# Computed variants of a minibinder against a thioredoxin family protein from Burkholderiales

The target was a thioredoxin family protein from Burkholderiales, and the sequence shown may be one domain of it.

Target sequence: MDIKVLGTGCANCKATIALIDQVAQAKGVTVTLEKIEELRDIMRYGIMSTPGVVINGKVVHAGGVPSRDKIEQWFTANA

Starting sequence of the 71-residue minibinder: NNNNSKASSSSEEIEEELELLEILERNIRRIRRRLKQMRPGDERVDTMREFLALLEALREEVLREIRRRRQ

Predicted structure:
Amino acid sequence: MDIKVLGTGCANCKATIALIDQVAQAKGVTVTLEKIEELRDIMRYGIMSTPGVVINGKVVHAGGVPSRDKIEQWFTANA
Amino acid sequence: NNNNSKASSSSEEIEEELELLEILERNIRRIRRRLKQMRPGDERVDTMREFLALLEALREEVLREIRRRRQ
């Protein structure tokens, strides 16, 4: 499962990556996570706040750290 | 003009910067409009304002680069 995290490396961005890794590990899902940190690249996705999360080319989250429940739904919906 | 070698390199960077500027201005307008509609106490306002400030700073950098390359 390919996930992109859009963010400039802030605390919320790091927390989001850590939560994604935790949930993936708990569910036994293999995740390929890419960090998109260049603002010039991030802005092309049209998000209004970071962190952003992109799965299968689609923005599924923007702004603040996603809840664990939201992250779990991503793996259920895309599994 | 007559400076093919310089114009070629500068032209590619200007085109990229012009495209970036269009995207920046569109995103900045959208964020500013959304912030006007949001309550000041909305938990997302602070992070949206921070992101807006980053985009505005990048916009100024892009404008300076375009002006510099056109001179």

Every structure and every binding outcome described here came from a structure prediction model, not from a laboratory measurement.

## The aromatic position on helix 2

What F51Y did, basically, was boost predicted binding relative to the starting sequence. Residue 51 sat on the binder's second helix, where Phe51 packed against target residues Leu39, Ile42, Ile47, Met48, Ser49 and Thr50. Tyr51 kept all six contacts. Nearby, binder Leu55 gained packing on target Met43, while binder Glu61 lost its salt bridge with target Arg40. Tyrosine keeps the aromatic ring and adds a hydroxyl, which may suit a surface that mixes greasy and polar residues. F51Y was carried forward into the parent sequence.

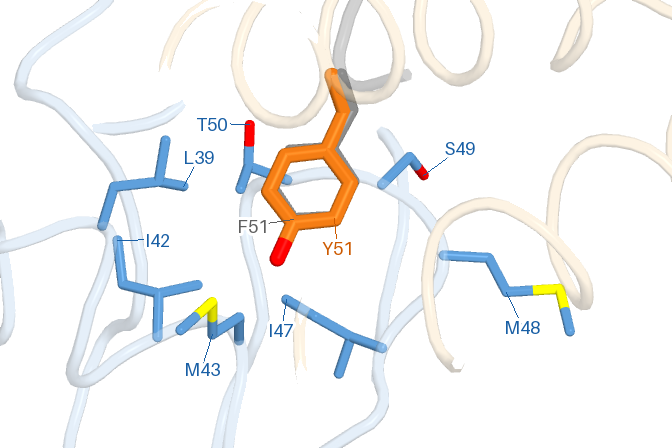
Close-up of F51Y, with the old side chain in gray, the new one in orange and target residues Leu39, Ile42, Met43, Ile47, Met48, Ser49 and Thr50 in blue. Throughout, dashed lines are the polar contacts of just the one model drawn; the text follows the consensus of the predictions, so the two can differ.

## Hydrophobic contacts of both helices

Curator note: with I31E/L58R in place, the binder was predicted to bind the target far worse. In the parent sequence, Ile31 on helix 1 packed on target Met48, and Leu58 on helix 2 packed on target Leu39 and Arg40. Neither Glu31 nor Arg58 could be placed reliably in the model. Both mutations put charge where there had been hydrophobic packing, and Arg58 would also have brought positive charge towards target Arg40, so a penalty seems reasonable. The two effects cannot be separated, and the parent sequence stayed as it was.

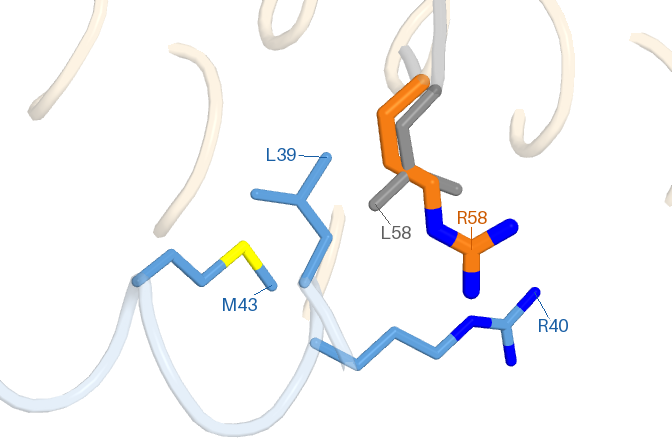
Close-up of L58R, with the variant laid onto the earlier design's pose and target residues Leu39, Arg40 and Met43 shown.

Here L20I/L55F was examined, and predicted binding to the target was greatly diminished by it. Leu20 on helix 1 had packed on target Arg40 and Met43; Ile20 kept only Met43. On helix 2, Phe55 held the same two target residues as Leu55 had, Leu39 and Met43. Binder Met48, however, lost its packing on target Met48. Phenylalanine is bulkier than leucine and may have crowded its surroundings, but these modest contact changes do not fully explain so large a drop. The parent sequence was retained.

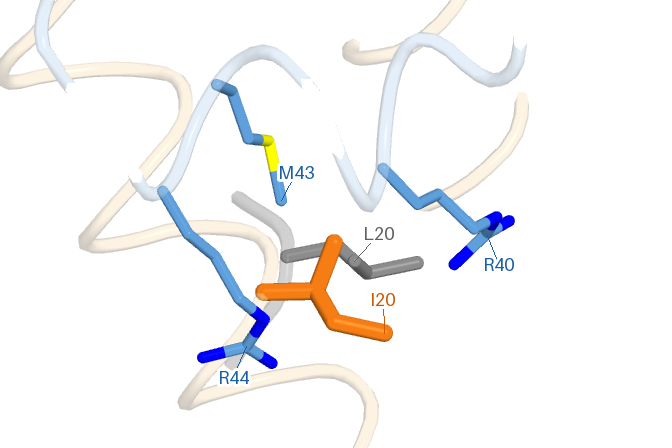
Close-up of L20I, with target residues Arg40, Met43 and Arg44 shown.

## Residue 17 and its partners on helix 2

Binding was evaluated for E17Y/Y51F, which hurt it badly in the prediction. Glu17, on helix 1, had made only marginal contact with target Arg40, and Tyr17 did no more. Phe51, a return to the starting residue, kept all six of Tyr51's target contacts. The recorded loss was elsewhere: binder Glu19 no longer formed its salt bridge with target Arg44. Losing that pairing of opposite charges was probably unfavorable, though it does not account for the full size of the drop. The variant was not adopted.

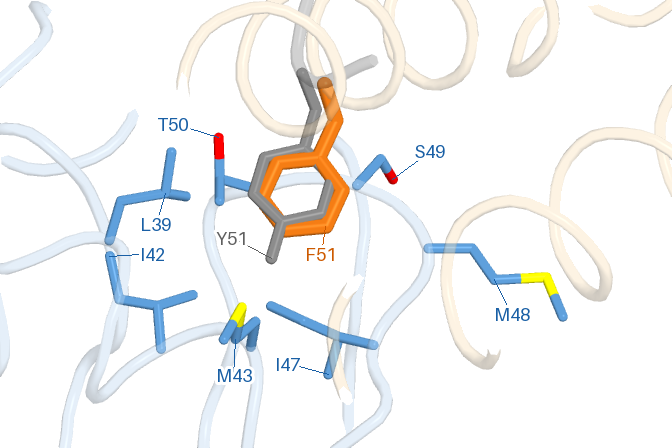
Close-up of Y51F, with target residues Leu39, Ile42, Met43, Ile47, Met48, Ser49 and Thr50 shown.

The E17W/L55I mutations severely compromised predicted affinity for the target. Trp17 made no lasting contact with it. On helix 2, Ile55 still packed on target Met43 but lost Leu39, which Leu55 had also covered. The salt bridge between binder Glu19 and target Arg44 disappeared as well. Isoleucine is about as greasy as leucine, so its different shape is a likelier cause of the lost packing than any change in polarity. The share of each mutation is unknown, and the parent sequence did not change.

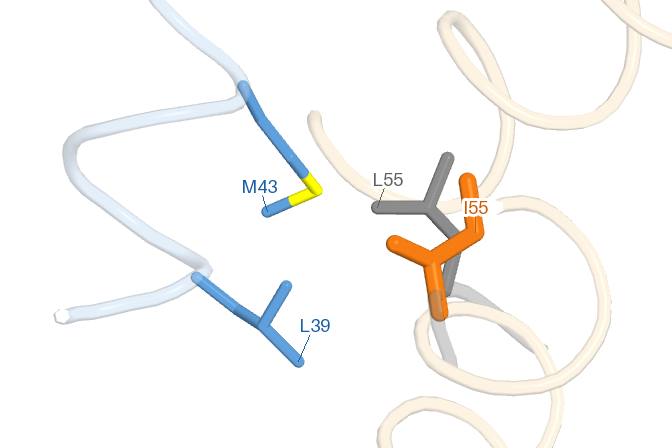
Close-up of L55I, with target residues Leu39 and Met43 shown.

With E17Q/L55V installed, the binder was predicted to prove a far inferior one. Gln17 stayed at the margin of target Arg40, much as Glu17 had. Val55 held target Leu39 but gave up Met43, and the salt bridge from binder Glu19 to target Arg44 was again missing. Valine is smaller than leucine, which may be why it covered less of the target. The parent sequence was kept.

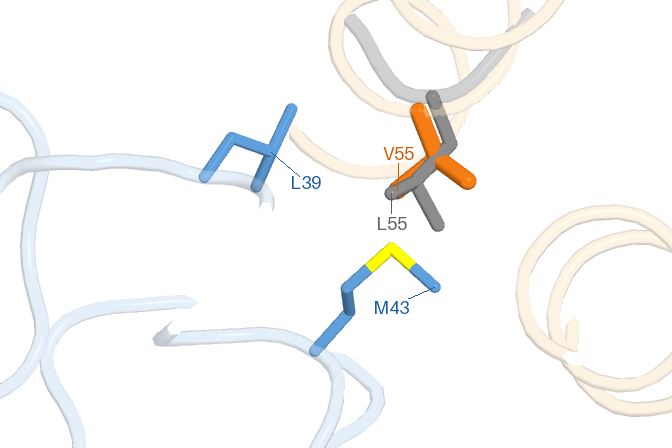
Close-up of L55V, with target residues Leu39 and Met43 shown.

## The Met43 and Arg40 side of helix 1, and the start of helix 2

What L24A/T47G did, basically, was improve predicted binding. On helix 1, Ala24 still packed on target Met43, as Leu24 had. On helix 2, Thr47 had only grazed target Ser49 and Thr50, whereas the backbone of Gly47 formed a hydrogen bond to Ser49. Both new residues are smaller, which may have allowed a closer fit, but the variant does not show which one mattered. Both mutations entered the parent sequence, joining Tyr51.

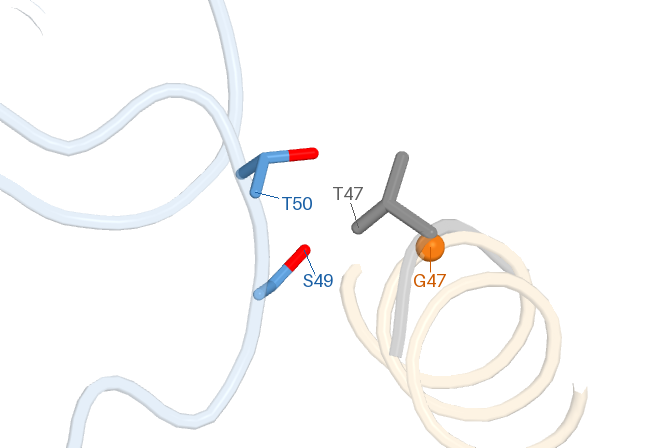
Close-up of T47G, with target residues Ser49 and Thr50 shown.

Curator note: with L20Q in place, the binder was predicted to bind the target about the same. Gln20 packed on target Arg40 and Met43, just as Leu20 had. The salt bridge that Glu17 made with Arg40 in this parent sequence was lost. Glutamine is polar but still long, so it could plausibly sit beside a charged arginine while covering the methionine. With no clear gain, L20Q was not carried forward.

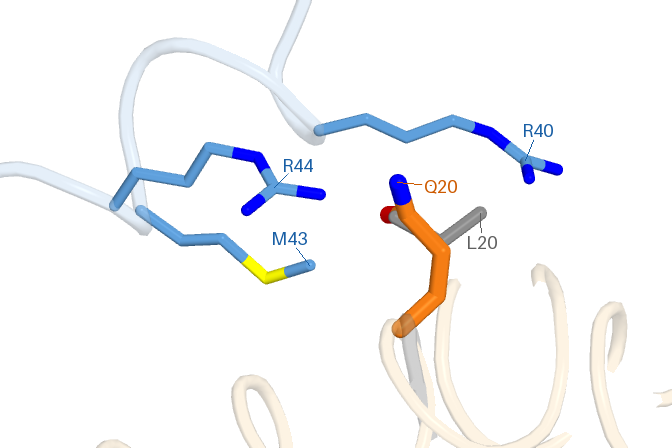
Close-up of L20Q, with target residues Arg40, Met43 and Arg44 shown.

## The hydrophobic rim and the acidic edge

Here I31L/L58V was examined, and predicted binding to the target was diminished by it. Leu31 kept the packing of Ile31 on target Met48. Val58 kept target Leu39 and Met43 but lost Arg40, which Leu58 had also covered, and neighboring binder Leu55 lost its packing on Leu39. The smaller valine probably filled less space, although the effect of I31L cannot be ruled out. The parent sequence stood.

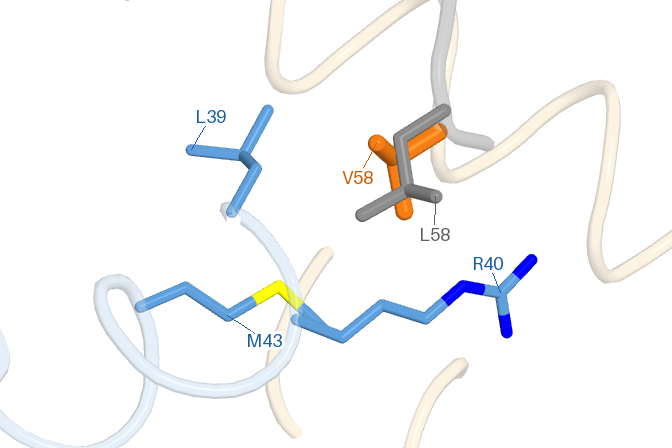
Close-up of L58V, with target residues Leu39, Arg40 and Met43 shown.

Binding was evaluated for E61V, which neither helped nor hurt it appreciably in the prediction. Glu61 on helix 2 had formed a salt bridge with target Arg40; Val61 made only slight contact there. In the parent sequence, Glu17 also paired with Arg40, so the arginine may not have depended on Glu61 alone. The mutation was not adopted.

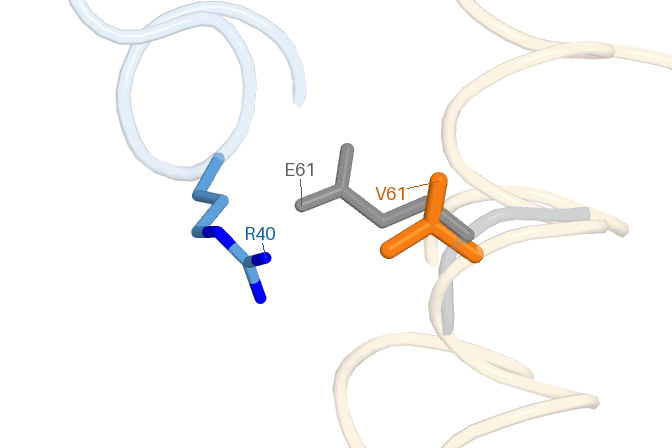
Close-up of E61V, with target residue Arg40 shown.

The L55Y mutation strongly compromised predicted affinity for the target. Leu55 had packed on target Leu39 and Met43, but Tyr55 had no dependable placement in the model, so its contacts cannot be described. Tyrosine is both larger and more polar than leucine, and either property could be unwelcome between two hydrophobic target residues. Leu55 remained in the parent sequence.

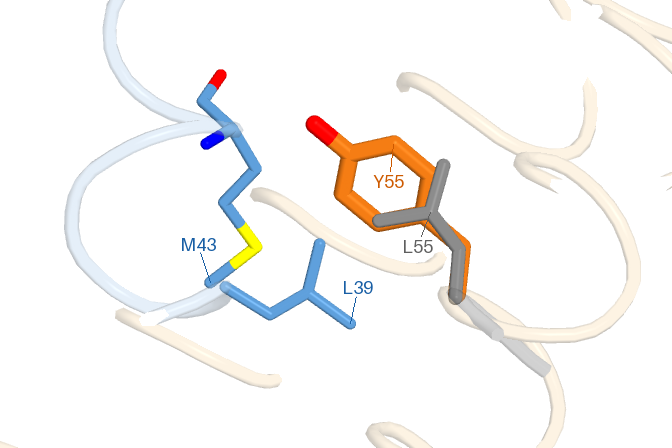
Close-up of L55Y, with the variant laid onto the earlier design's pose and target residues Leu39 and Met43 shown.

## Contacts around Arg40, Met43 and Leu39

With E17S/L20Q installed, the binder was predicted to prove a superior one. Ser17 had no steady target contact, so the salt bridge from Glu17 to target Arg40 was gone. Gln20 packed on Arg40 and Met43 and also hydrogen-bonded to Arg40, while binder Glu65 on helix 2 gained a salt bridge with the same arginine. These polar contacts may have more than replaced the lost one. L20Q alone had made little difference, so the gain appeared only with Ser17 present; E17S was not tested alone. Both mutations joined the parent sequence.

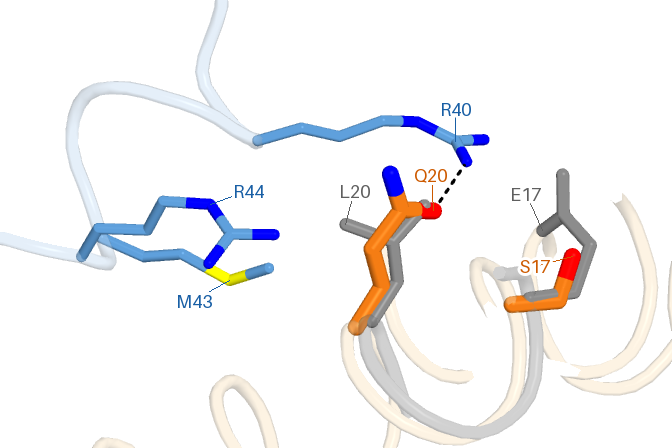
Close-up of L20Q and E17S, with target residues Arg40, Met43 and Arg44 shown.

What G47N/L55F did, basically, was sharply reduce predicted binding. The side chain of Asn47 hydrogen-bonded to the backbone of target Thr50, replacing the bond from Gly47's backbone to Ser49. Phe55 packed on target Leu39 and Met43 as Leu55 had, but binder Met48 lost its packing on target Met48, as it had in the earlier variant with Phe55. The extra bulk at one or both positions may have disturbed the fit. The parent sequence was unchanged.

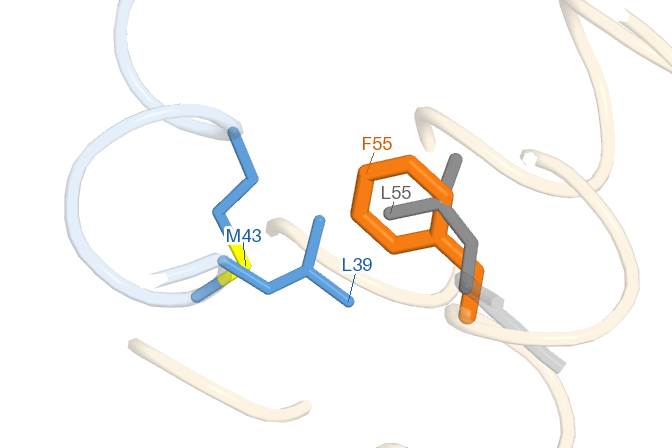
Close-up of L55F, with target residues Leu39 and Met43 shown.

Curator note: with L55Q in place, the binder was predicted to bind the target worse. Gln55 made only faint contact with target Leu39 and Met43, where Leu55 had packed firmly, and the backbone hydrogen bond from Gly47 to target Ser49 was lost. A polar side chain is a poor match for two hydrophobic partners. Leu55 was kept.

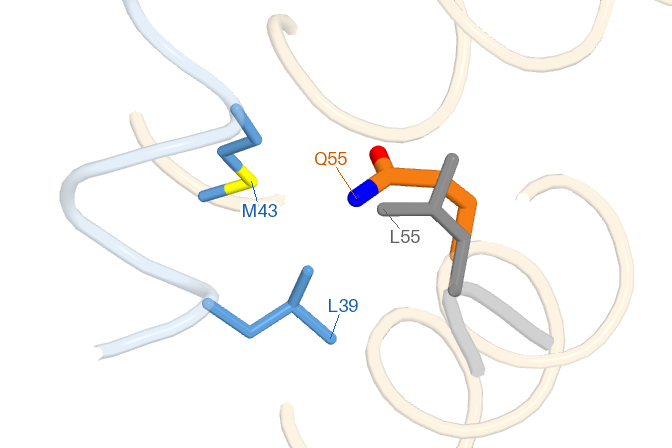
Close-up of L55Q, with target residues Leu39 and Met43 shown.

Here L55P was examined, and predicted binding to the target was greatly diminished by it. Pro55 packed on target Met43 but not Leu39. Binder Asn27 gained packing on Met43 and binder Leu54 on Leu39, yet Tyr51 lost Leu39 and Gly47 lost its hydrogen bond to Ser49. Proline fits poorly within a helix, which may explain why contacts shifted beyond the mutated position. The parent sequence was retained.

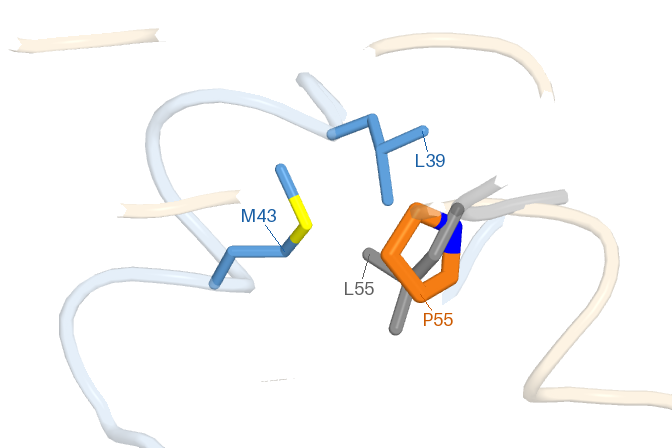
Close-up of L55P, with target residues Leu39 and Met43 shown.

Binding was evaluated for A24E, which hurt it severely in the prediction. Glu24 still packed on target Met43, but three other binder contacts vanished: the Glu19 salt bridge with Arg44, the Gln20 hydrogen bond to Arg40 and the packing of Leu58 on Met43. A larger, charged side chain against a methionine was probably unfavorable. Ala24 stayed in the parent sequence.

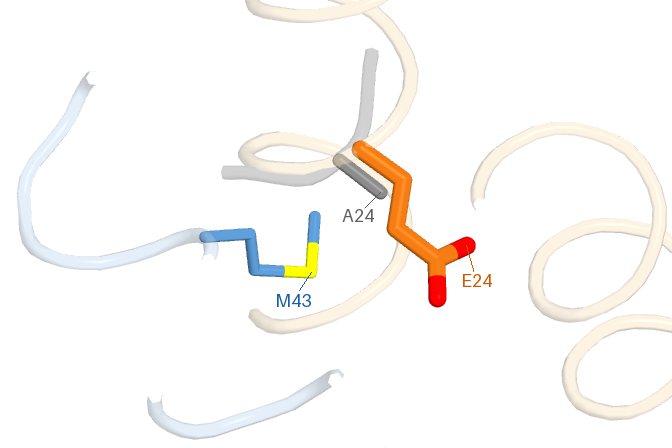
Close-up of A24E, with target residue Met43 shown.

## What this target wants from a binder

The best sequence overall combined E17S/L20Q/L24A/T47G/F51Y, and was predicted to bind far better than the starting sequence.

Final binder sequence: NNNNSKASSSSEEIEESLEQLEIAERNIRRIRRRLKQMRPGDERVDGMREYLALLEALREEVLREIRRRRQ

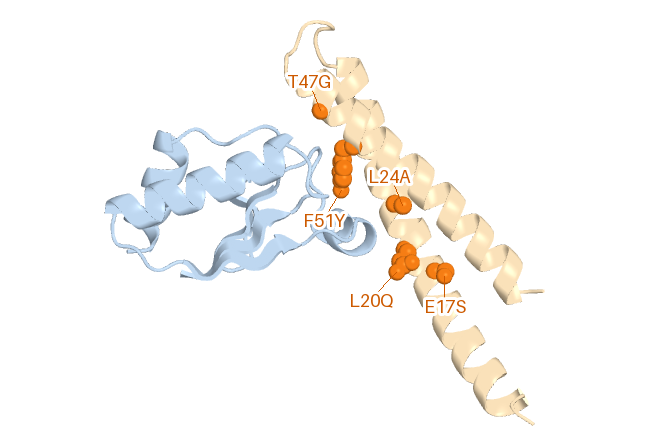
The whole final complex, with the target in pale blue, the binder in pale orange and the side chains that differ from the start as orange spheres.

The predictions favored a hydrophobic center with polar and charged contacts around it. Position 55 was the least forgiving: leucine covered target Leu39 and Met43, and tyrosine, glutamine and proline each did worse alone. Isoleucine, valine and phenylalanine also fared badly, but always beside a second mutation. At position 51, tyrosine was favored over phenylalanine, and an aromatic ring spanned the target from Leu39 to Thr50.

Hydrophobic side chains also appeared to suit positions 31 and 58, facing target Met48 and the Leu39 to Met43 stretch. That lesson is less certain, because the two were only changed together. Against Met43, position 24 favored a small alanine and disfavored glutamate. Glycine at 47 looked suitable near Ser49, though its benefit was never separated from that of Ala24.

Around target Arg40, glutamine at 20 was favored together with serine at 17, while the acid at 61 seemed dispensable in the one background tested. Glu19, facing target Arg44, was never mutated, but its salt bridge was missing in several of the much weaker variants, so it seems prudent to preserve it. The predictions advise against charge within the hydrophobic center, and against polar, bulky or helix-breaking replacements for Leu55.